A patch that mixes exposed hydrophobic side chains with carboxylates poses an awkward chemical problem: a binder has to cover the greasy surface without stripping water from charges it cannot pair. The target here, a MoaD/ThiS family protein from a Chloroflexota bacterium, presents such a patch to a nanobody. Every structure and binding outcome below is computed, and none is measured.

Target sequence: MVKLILREKEYEVKPGMTLLSALQKISVIPESVIATRDGEMILDDEILKDGDVVKLIAVISGGDSFTTKDTKGH

Starting nanobody: QVQLVESGGGLVQPGGRLRLSCAASGFTSDRYIMQWYRQSPGTERELVAAIKVSIGYTDYGDSVKGRFTISRDNAKTTVYLEMNSLKPEDTATYYCSAKYRGNRYWGRGTQVTVSS

Predicted structure:
């Protein structure tokens, strides 16, 4: 099984699906989170393998530092 | 077809500043992660900073938090690493890396030397 962790909640999905499919299955908007595995960011096309632990970090927060250093907010 | 070209390395005194650039070409979308790694002789390559280019989310290695800033230009084709308060232990070859469509790409690296 693959484990996805968002805040204090844990979800399990079958291996072999993409991160995008896993997020949709647990009803998480892909654009609302950053996914990491083994300390590295992964993209939504990443295939999840048996034993993977994916930490999800919510990115919707006011005044986050990455927003102020990004020019997309124009 | 993807190419990553680093620039901006050099020799600087402790406490100094440098700005590295990574020019990327060959991507057809903004769905990629750009990363800076560094490596000193006799050590393993270390992740320094990363940015998810589509949304601008950044992350940093513990040893550089508060001193280094990763950013991108408006066109999302160049990623920068602004390095402040440089220390001798920051001396390394700095590599630009990208994750895109299931592949990882590397630049050839740029040398940063922090010495008096």
């Amino acid at each position: 099984m693959v484990k996805l962790i968002l805040r204090e909640k844990e979800y399990e999905v079958k291996p072999g699906m993409t991160l995008l499919s896993a997020l949709q299955k647990i009803s998480v908007i892909p654009e609302s989170v950053i996914a990491t595995r083994d300390g590295e960011m992964i993209l939504d096309d990443e295939i999840l393998k048996d034993g993977d632990v994916v930490k999800l970090i919510a990115v919707i927060s006011g005044g986050d530092s990455f927003t102020t250093k990004d020019t997309k907010g124009h | 077809q993807v190419q990553l070209v680093e620039s901006g390395g050099g020799l600087v005194q402790p406490g100094g500043r440098l700005r590295l650039s990574c020019a990327a070409s060959g991507f057809t979308s903004d769905r990629y992660i750009m990363q800076w790694y560094r490596q000193s002789p006799g050590t393993e390559r270390e992740l320094v900073a990363a940015i998810k280019v589509s949304i601008g989310y950044t992350d940093y290695g513990d040893s550089v938090k508060g001193r280094f800033t990763i950013s991108r230009d408006n066109a999302k084709t160049t990623v920068y690493l602004e390095m402040n308060s440089l220390k001798p232990e920051d001396t390394a070859t700095y590599y630009c890396s990208a994750k895109y469509r299931g592949n990882r790409y590397w630049g050839r690296g740029t040398q940063v030397t922090v010495s008096s």

Residues are numbered sequentially along each chain, without an antibody numbering scheme. In the starting model, binder Ile33 rests on target Met41, Ile42 and Leu43, while the binder's CDR2 loop covers target Ile34. Binder Tyr37, Lys99 and Arg104 gather around target Glu40, and binder Arg31 pairs with target Asp44. This design is the first lead, and each variant is built on and compared with the current lead.

## Variant 1: I55W

There is reason to expect that I55W makes binding much weaker. Binder Ile55, in CDR2, lies against target Ile34, and with tryptophan there the complex has no reliable pose. The indole may be too bulky for this spot.

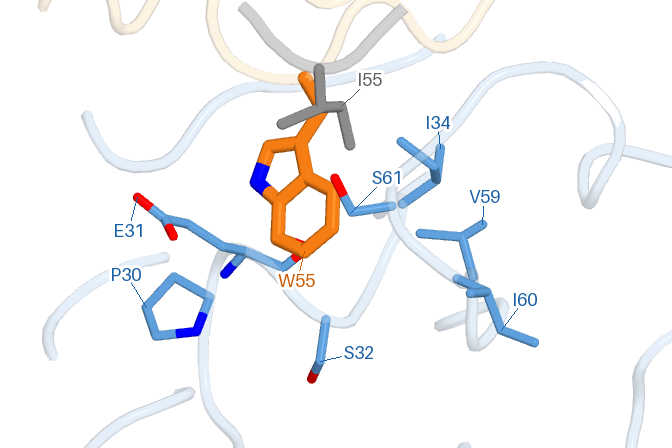
I55W near target Ile34 and Val59, with the old side chain in gray, the new one in orange and target residues in blue. Each close-up shows one of several predicted models, with close polar atoms joined by dashes; the discussion ignores those that don't recur across predictions.

## Variant 2: I33Q and Y57V

The I33Q/Y57V variant looks, in the prediction, like a far worse binder than the current lead. Binder Ile33 in CDR1 covers target Met41 through Leu43, and Tyr57 in CDR2 covers target Ile34, Met41, Val59 and Phe66. Making one polar and shrinking the other leaves no credible complex, and either could be responsible.

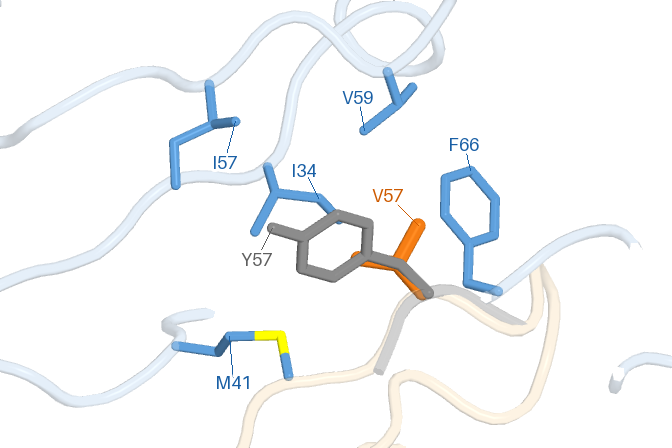
Y57V laid onto the earlier design's pose, with target Ile34, Met41, Val59 and Phe66.

## Variant 3: I55Q

The predicted effect of I55Q on binding is about neutral. The binder trades hydrophobic contact with target Ile34 for a hydrogen bond to the backbone of target Glu31. Position 55 apparently need not be greasy, though the lead keeps its isoleucine.

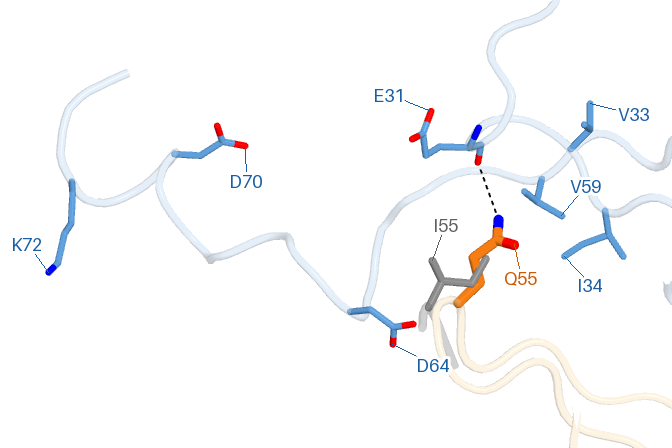
I55Q with target Glu31, Val33 and Ile34.

## Variant 4: R31I and Y100F

With R31I and Y100F, computed binding drops sharply, and no dependable pose emerges. Isoleucine cannot reproduce the salt bridge from CDR1 Arg31 to target Asp44, while CDR3 Tyr100, which only grazes target Leu43, loses its hydroxyl. The missing charge is a plausible cause, but the mutations are not separated.

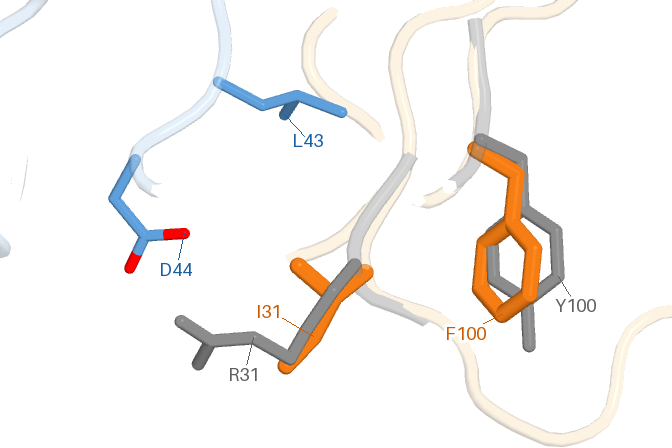
R31I and Y100F laid onto the earlier design's pose, with target Leu43 and Asp44.

## Variant 5: G56A

Computationally, the binder carrying G56A binds comparably to the current lead, which stays unchanged. CDR2 Gly56 brushes target Phe66, whereas alanine makes no persistent contact. Binder Ile55 also lets go of target Ile34, and binder Tyr57 of target Phe66, suggesting that both contacts are expendable.

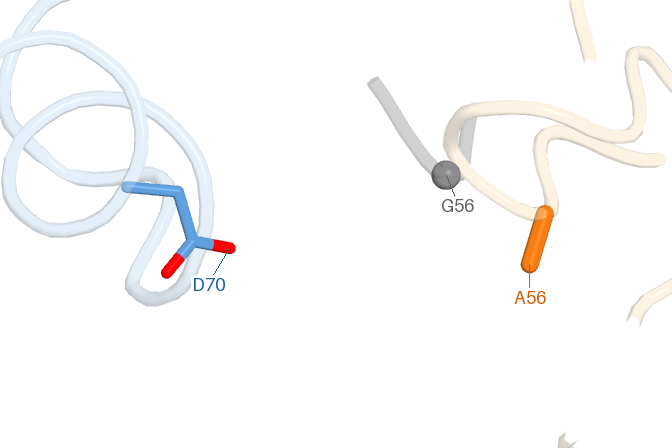
G56A with target Asp70.

## Variant 6: Y57Q and K99H

Introducing Y57Q and K99H is predicted to lower binding greatly. Binder Tyr57 gives up its ring, and CDR3 Lys99 gives up the amine that forms a salt bridge with target Glu40 and a hydrogen bond to the target Met41 backbone. The complex becomes poorly defined, with no way to divide the blame.

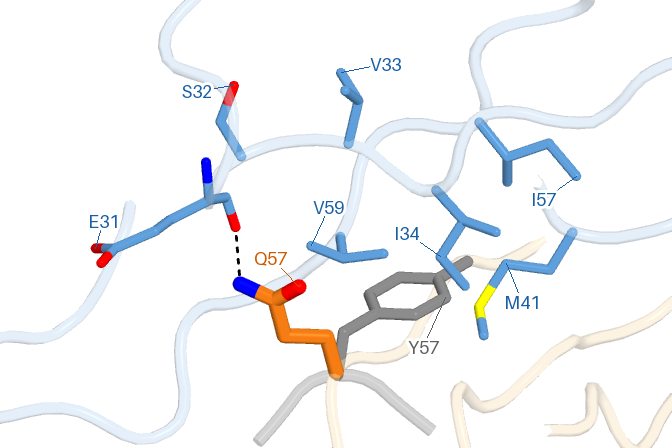
Y57Q with target Ile34, Met41, Ile57 and Val59.

## Variant 7: R31I and G56S

R31I with G56S can be expected to make binding much weaker. The binder loses its salt bridge to target Asp44, and serine replaces the glycine beside target Phe66. No convincing pose remains. R31I has now appeared in two such variants, which casts suspicion on it without isolating it.

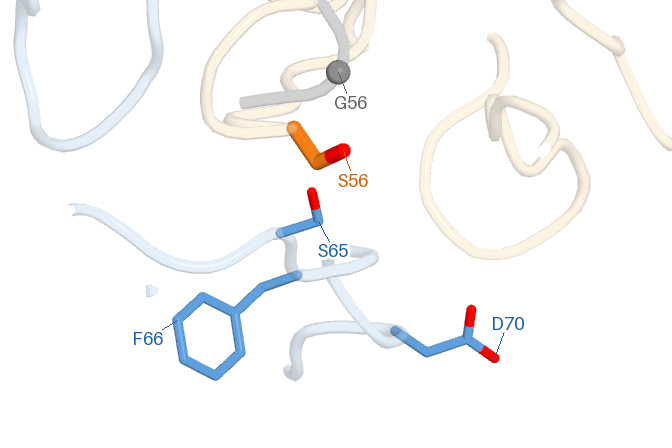
G56S with target Ser65, Phe66 and Asp70.

## Variant 8: K99Y

The modelled K99Y variant looks like a far worse binder than the current lead. Binder Lys99 serves both the carboxylate of target Glu40 and the backbone of target Met41, and with tyrosine the nanobody finds no settled position. A rigid, neutral ring is probably a poor substitute for a flexible cation here.

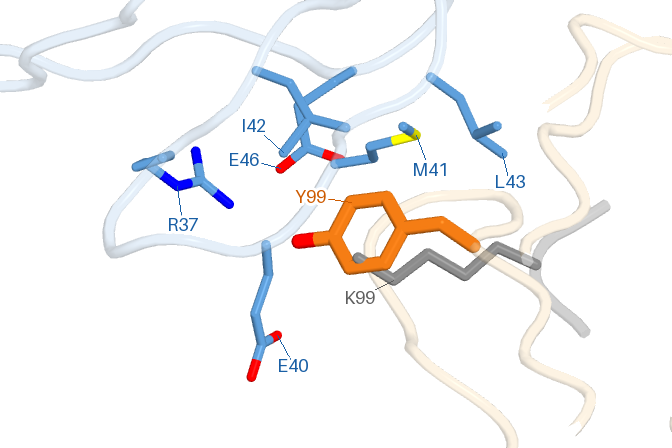
K99Y with target Glu40, Met41, Ile42 and Leu43.

## Variant 9: I55F

The computed effect of I55F on binding is a large reduction. The contact of binder Ile55 with target Ile34 gives way to an uncertain pose. Since glutamine is tolerated and both aromatics are not, shape seems to matter more than hydrophobicity at this position.

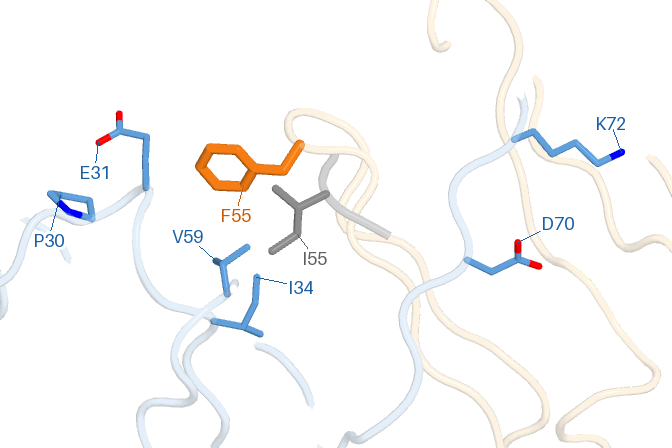
I55F with target Pro30, Glu31, Ile34 and Val59.

## Variant 10: Y32I

Make Y32I, and predicted binding goes up. This CDR1 position only skims target Leu43, before and after. The pose shifts, and binder Tyr57 loses contact with target Phe66. The contacts do not explain the gain, which may come from how the loop sits. Y32I is carried forward in the new lead.

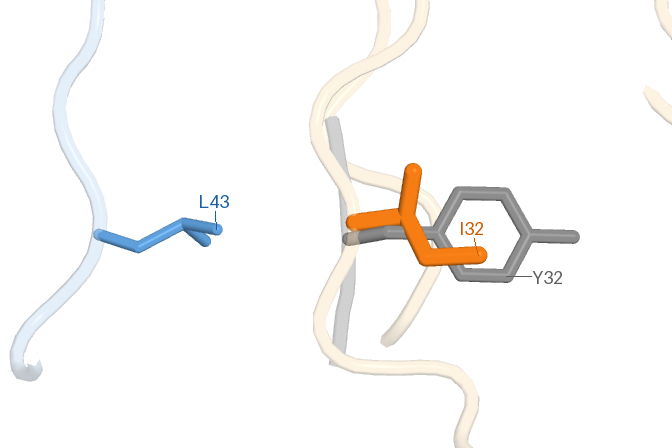
Y32I with target Leu43.

## Variant 11: R104H

In the computation, the R104H binder performs about as well as the current lead. CDR3 Arg104 forms a salt bridge with target Glu40, while histidine holds no lasting contact and the pose moves. Other binder side chains may satisfy that carboxylate well enough. The lead retains Arg104.

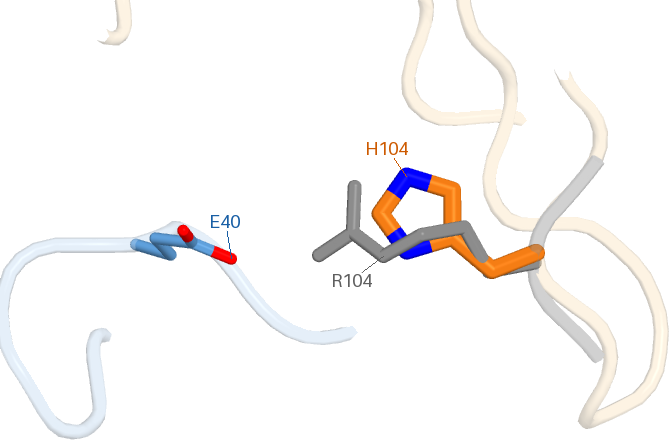
R104H with target Glu40.

## Variant 12: I33G and R104Q

Introducing I33G and R104Q is expected to lower binding severely, and the model yields no trustworthy complex. Glycine removes the side chain covering target Met41, Ile42 and Leu43, and glutamine removes a charge beside target Glu40. The tolerance of R104H points toward I33G as the cause, though only indirectly.

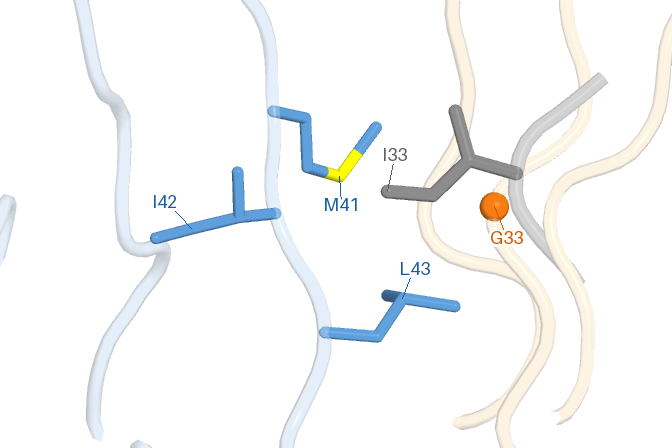
I33G with target Met41, Ile42 and Leu43.

## Variant 13: G102R

There is reason to expect that G102R makes binding stronger. CDR3 Gly102 hardly reaches target Asp45. In a shifted pose, arginine lies along target Asp45 and Ile47 and hydrogen-bonds to the Asp45 backbone. Its long chain and polar tip seem well suited to this mixed surface. G102R joins Y32I in the lead.

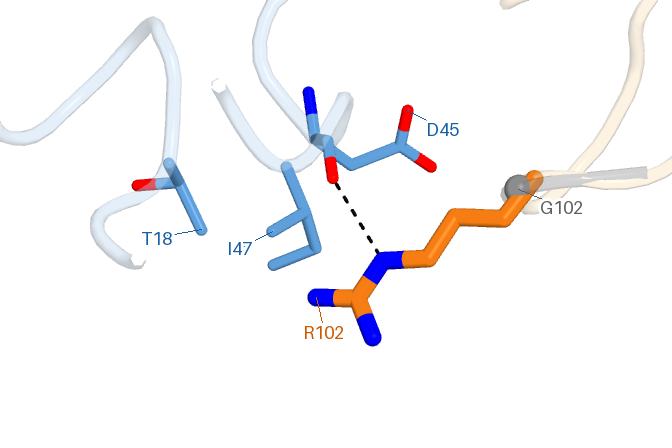
G102R with target Thr18, Asp45 and Ile47.

## Variant 14: K52I

By prediction, the K52I variant looks like a much poorer binder than the current lead. CDR2 Lys52 makes only glancing contact with target Ile34, Met41 and Leu43, yet isoleucine leaves the pose unresolved. Such light contacts do not account for the loss, although a branched side chain might fit badly where lysine can bend.

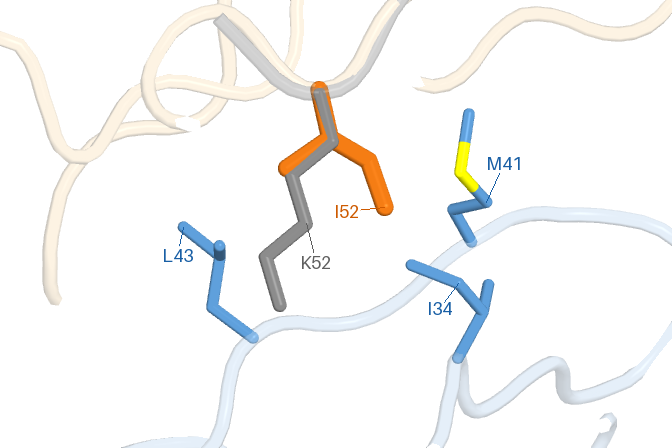
K52I laid onto the earlier design's pose, with target Ile34, Met41 and Leu43.

## Variant 15: K99H

The modelled effect of K99H alone is a reduction in binding. The salt bridge to target Glu40 and the hydrogen bond to the target Met41 backbone give way to faint contact with those residues and Leu43. Histidine is shorter and mostly uncharged, so this result, like K99Y, suggests a need for lysine's reach and charge.

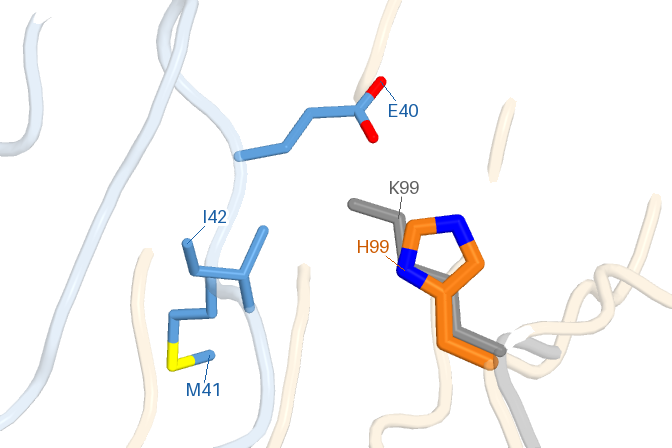
K99H with target Glu40, Met41 and Ile42.

## Variant 16: Q35R

With Q35R, expected binding goes down. Binder Gln35, at the end of CDR1, scarcely meets target Glu40, and arginine gains a hydrogen bond to the target Met41 backbone. However, binder Lys99 loses its bonds to both residues, and framework Tyr37 loses its hydrogen bond to Glu40. The new cation appears to displace a better arrangement.

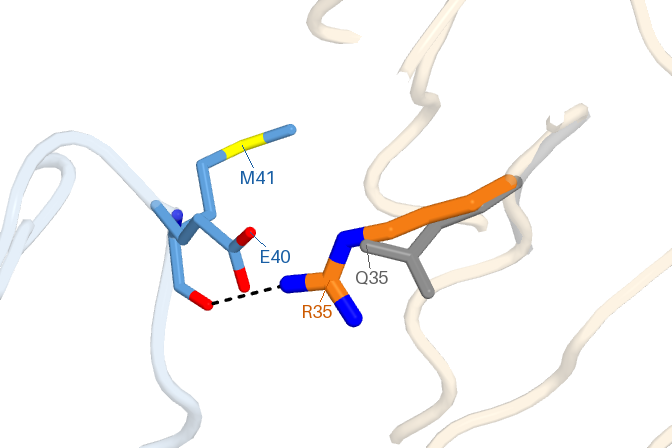
Q35R with target Glu40 and Met41, the old binder laid onto the new pose.

## Variant 17: I33V

Computationally, the binder carrying I33V compares unfavorably with the current lead. Valine still meets target Met41 and Leu43 but no longer Ile42, and the pose shifts. A cost for removing just one carbon suggests that this position needs isoleucine's full bulk, consistent with the earlier variants containing glutamine or glycine here.

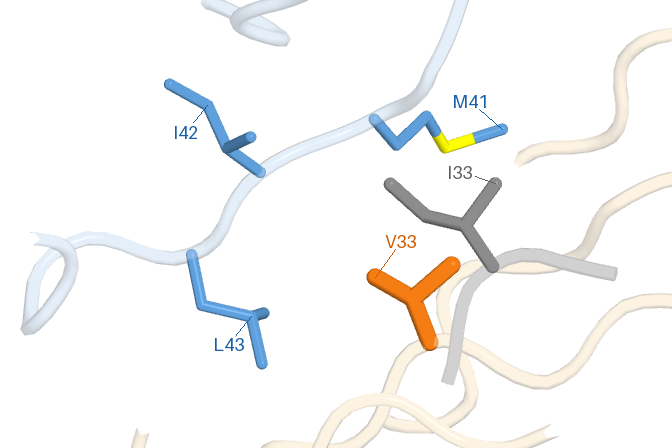
I33V with target Met41, Ile42 and Leu43.

## Variant 18: Y57L

Introducing Y57L is predicted to lower binding steeply. In the current lead, binder Tyr57 lies across target Ile34 and Met41, and leucine supports no well-defined complex. Hydrophobicity alone seems insufficient: the broad ring, or perhaps its hydroxyl, may be needed, as the variants containing Y57V and Y57Q also suggest.

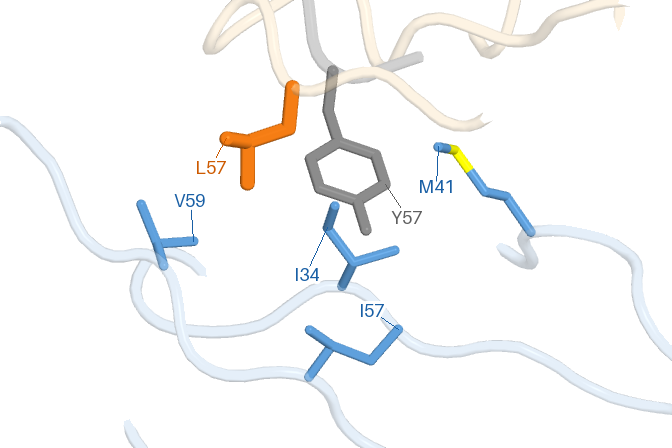
Y57L with target Ile34, Met41, Ile57 and Val59.

## Variant 19: R31N and R104K

R31N with R104K can be expected to make binding stronger. Binder Asn31 replaces the salt bridge to target Asp44 with a hydrogen bond and also nestles against target Leu43, while Lys104 preserves the salt bridge to target Glu40. Position 31 apparently can do without a charge when it remains polar. Neither mutation can be credited alone, and both enter the lead.

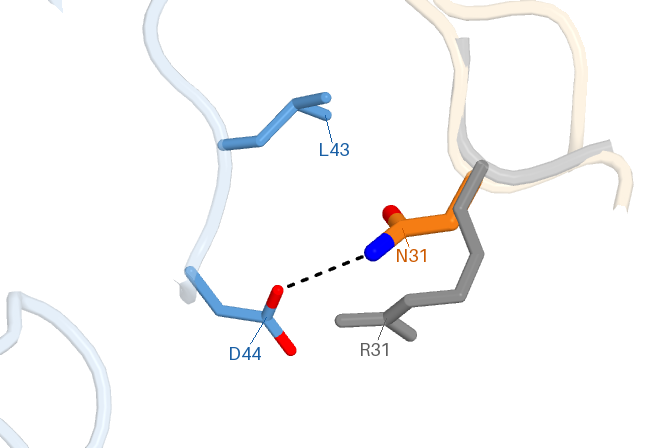
R31N with target Leu43 and Asp44.

## The resulting design

The best design overall carries R31N, Y32I, G102R and R104K. It is predicted to bind far better than the starting nanobody, with moderate confidence in the modelled interface.

Final nanobody: QVQLVESGGGLVQPGGRLRLSCAASGFTSDNIIMQWYRQSPGTERELVAAIKVSIGYTDYGDSVKGRFTISRDNAKTTVYLEMNSLKPEDTATYYCSAKYRRNKYWGRGTQVTVSS

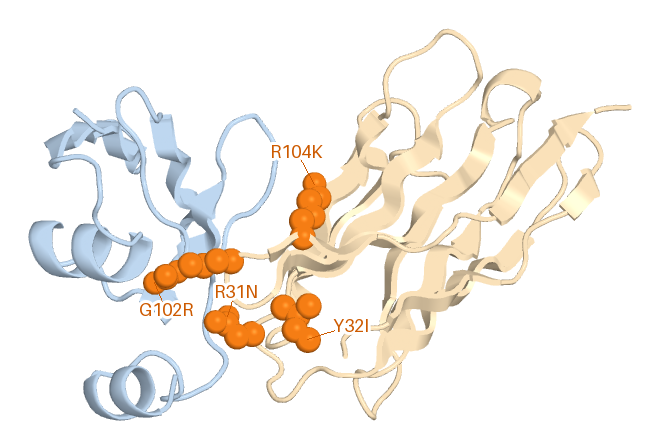
The final complex, with the target in pale blue, the binder in pale orange and side chains that differ from the start as orange spheres.

## What this target wants

The predictions favor a closely fitted hydrophobic center: isoleucine at binder position 33 over target Met41, Ile42 and Leu43, and tyrosine at 57 over target Ile34, Met41 and Val59. They also favor keeping binder Lys52 beside target Ile34, and isoleucine over tyrosine at 32, though the reasons are unclear.

At target Glu40, the preferred partner is binder Lys99, which also bonds to the target Met41 backbone. Framework Tyr37 and Leu47 accompany it, and Lys104 adds a salt bridge from a more forgiving position. Along the rest of that target loop, the models favor a hydrogen-bond donor at binder position 31 for Asp44, and a long arginine at 102 for Asp45 and Ile47.

The predictions argue against smaller side chains at binder positions 33 and 57, aromatics at 55, isoleucine at 52 and rings in place of Lys99, and less directly against isoleucine at 31. They also disfavor arginine at 35, where extra positive charge near the acidic target loop appears to break more than it builds.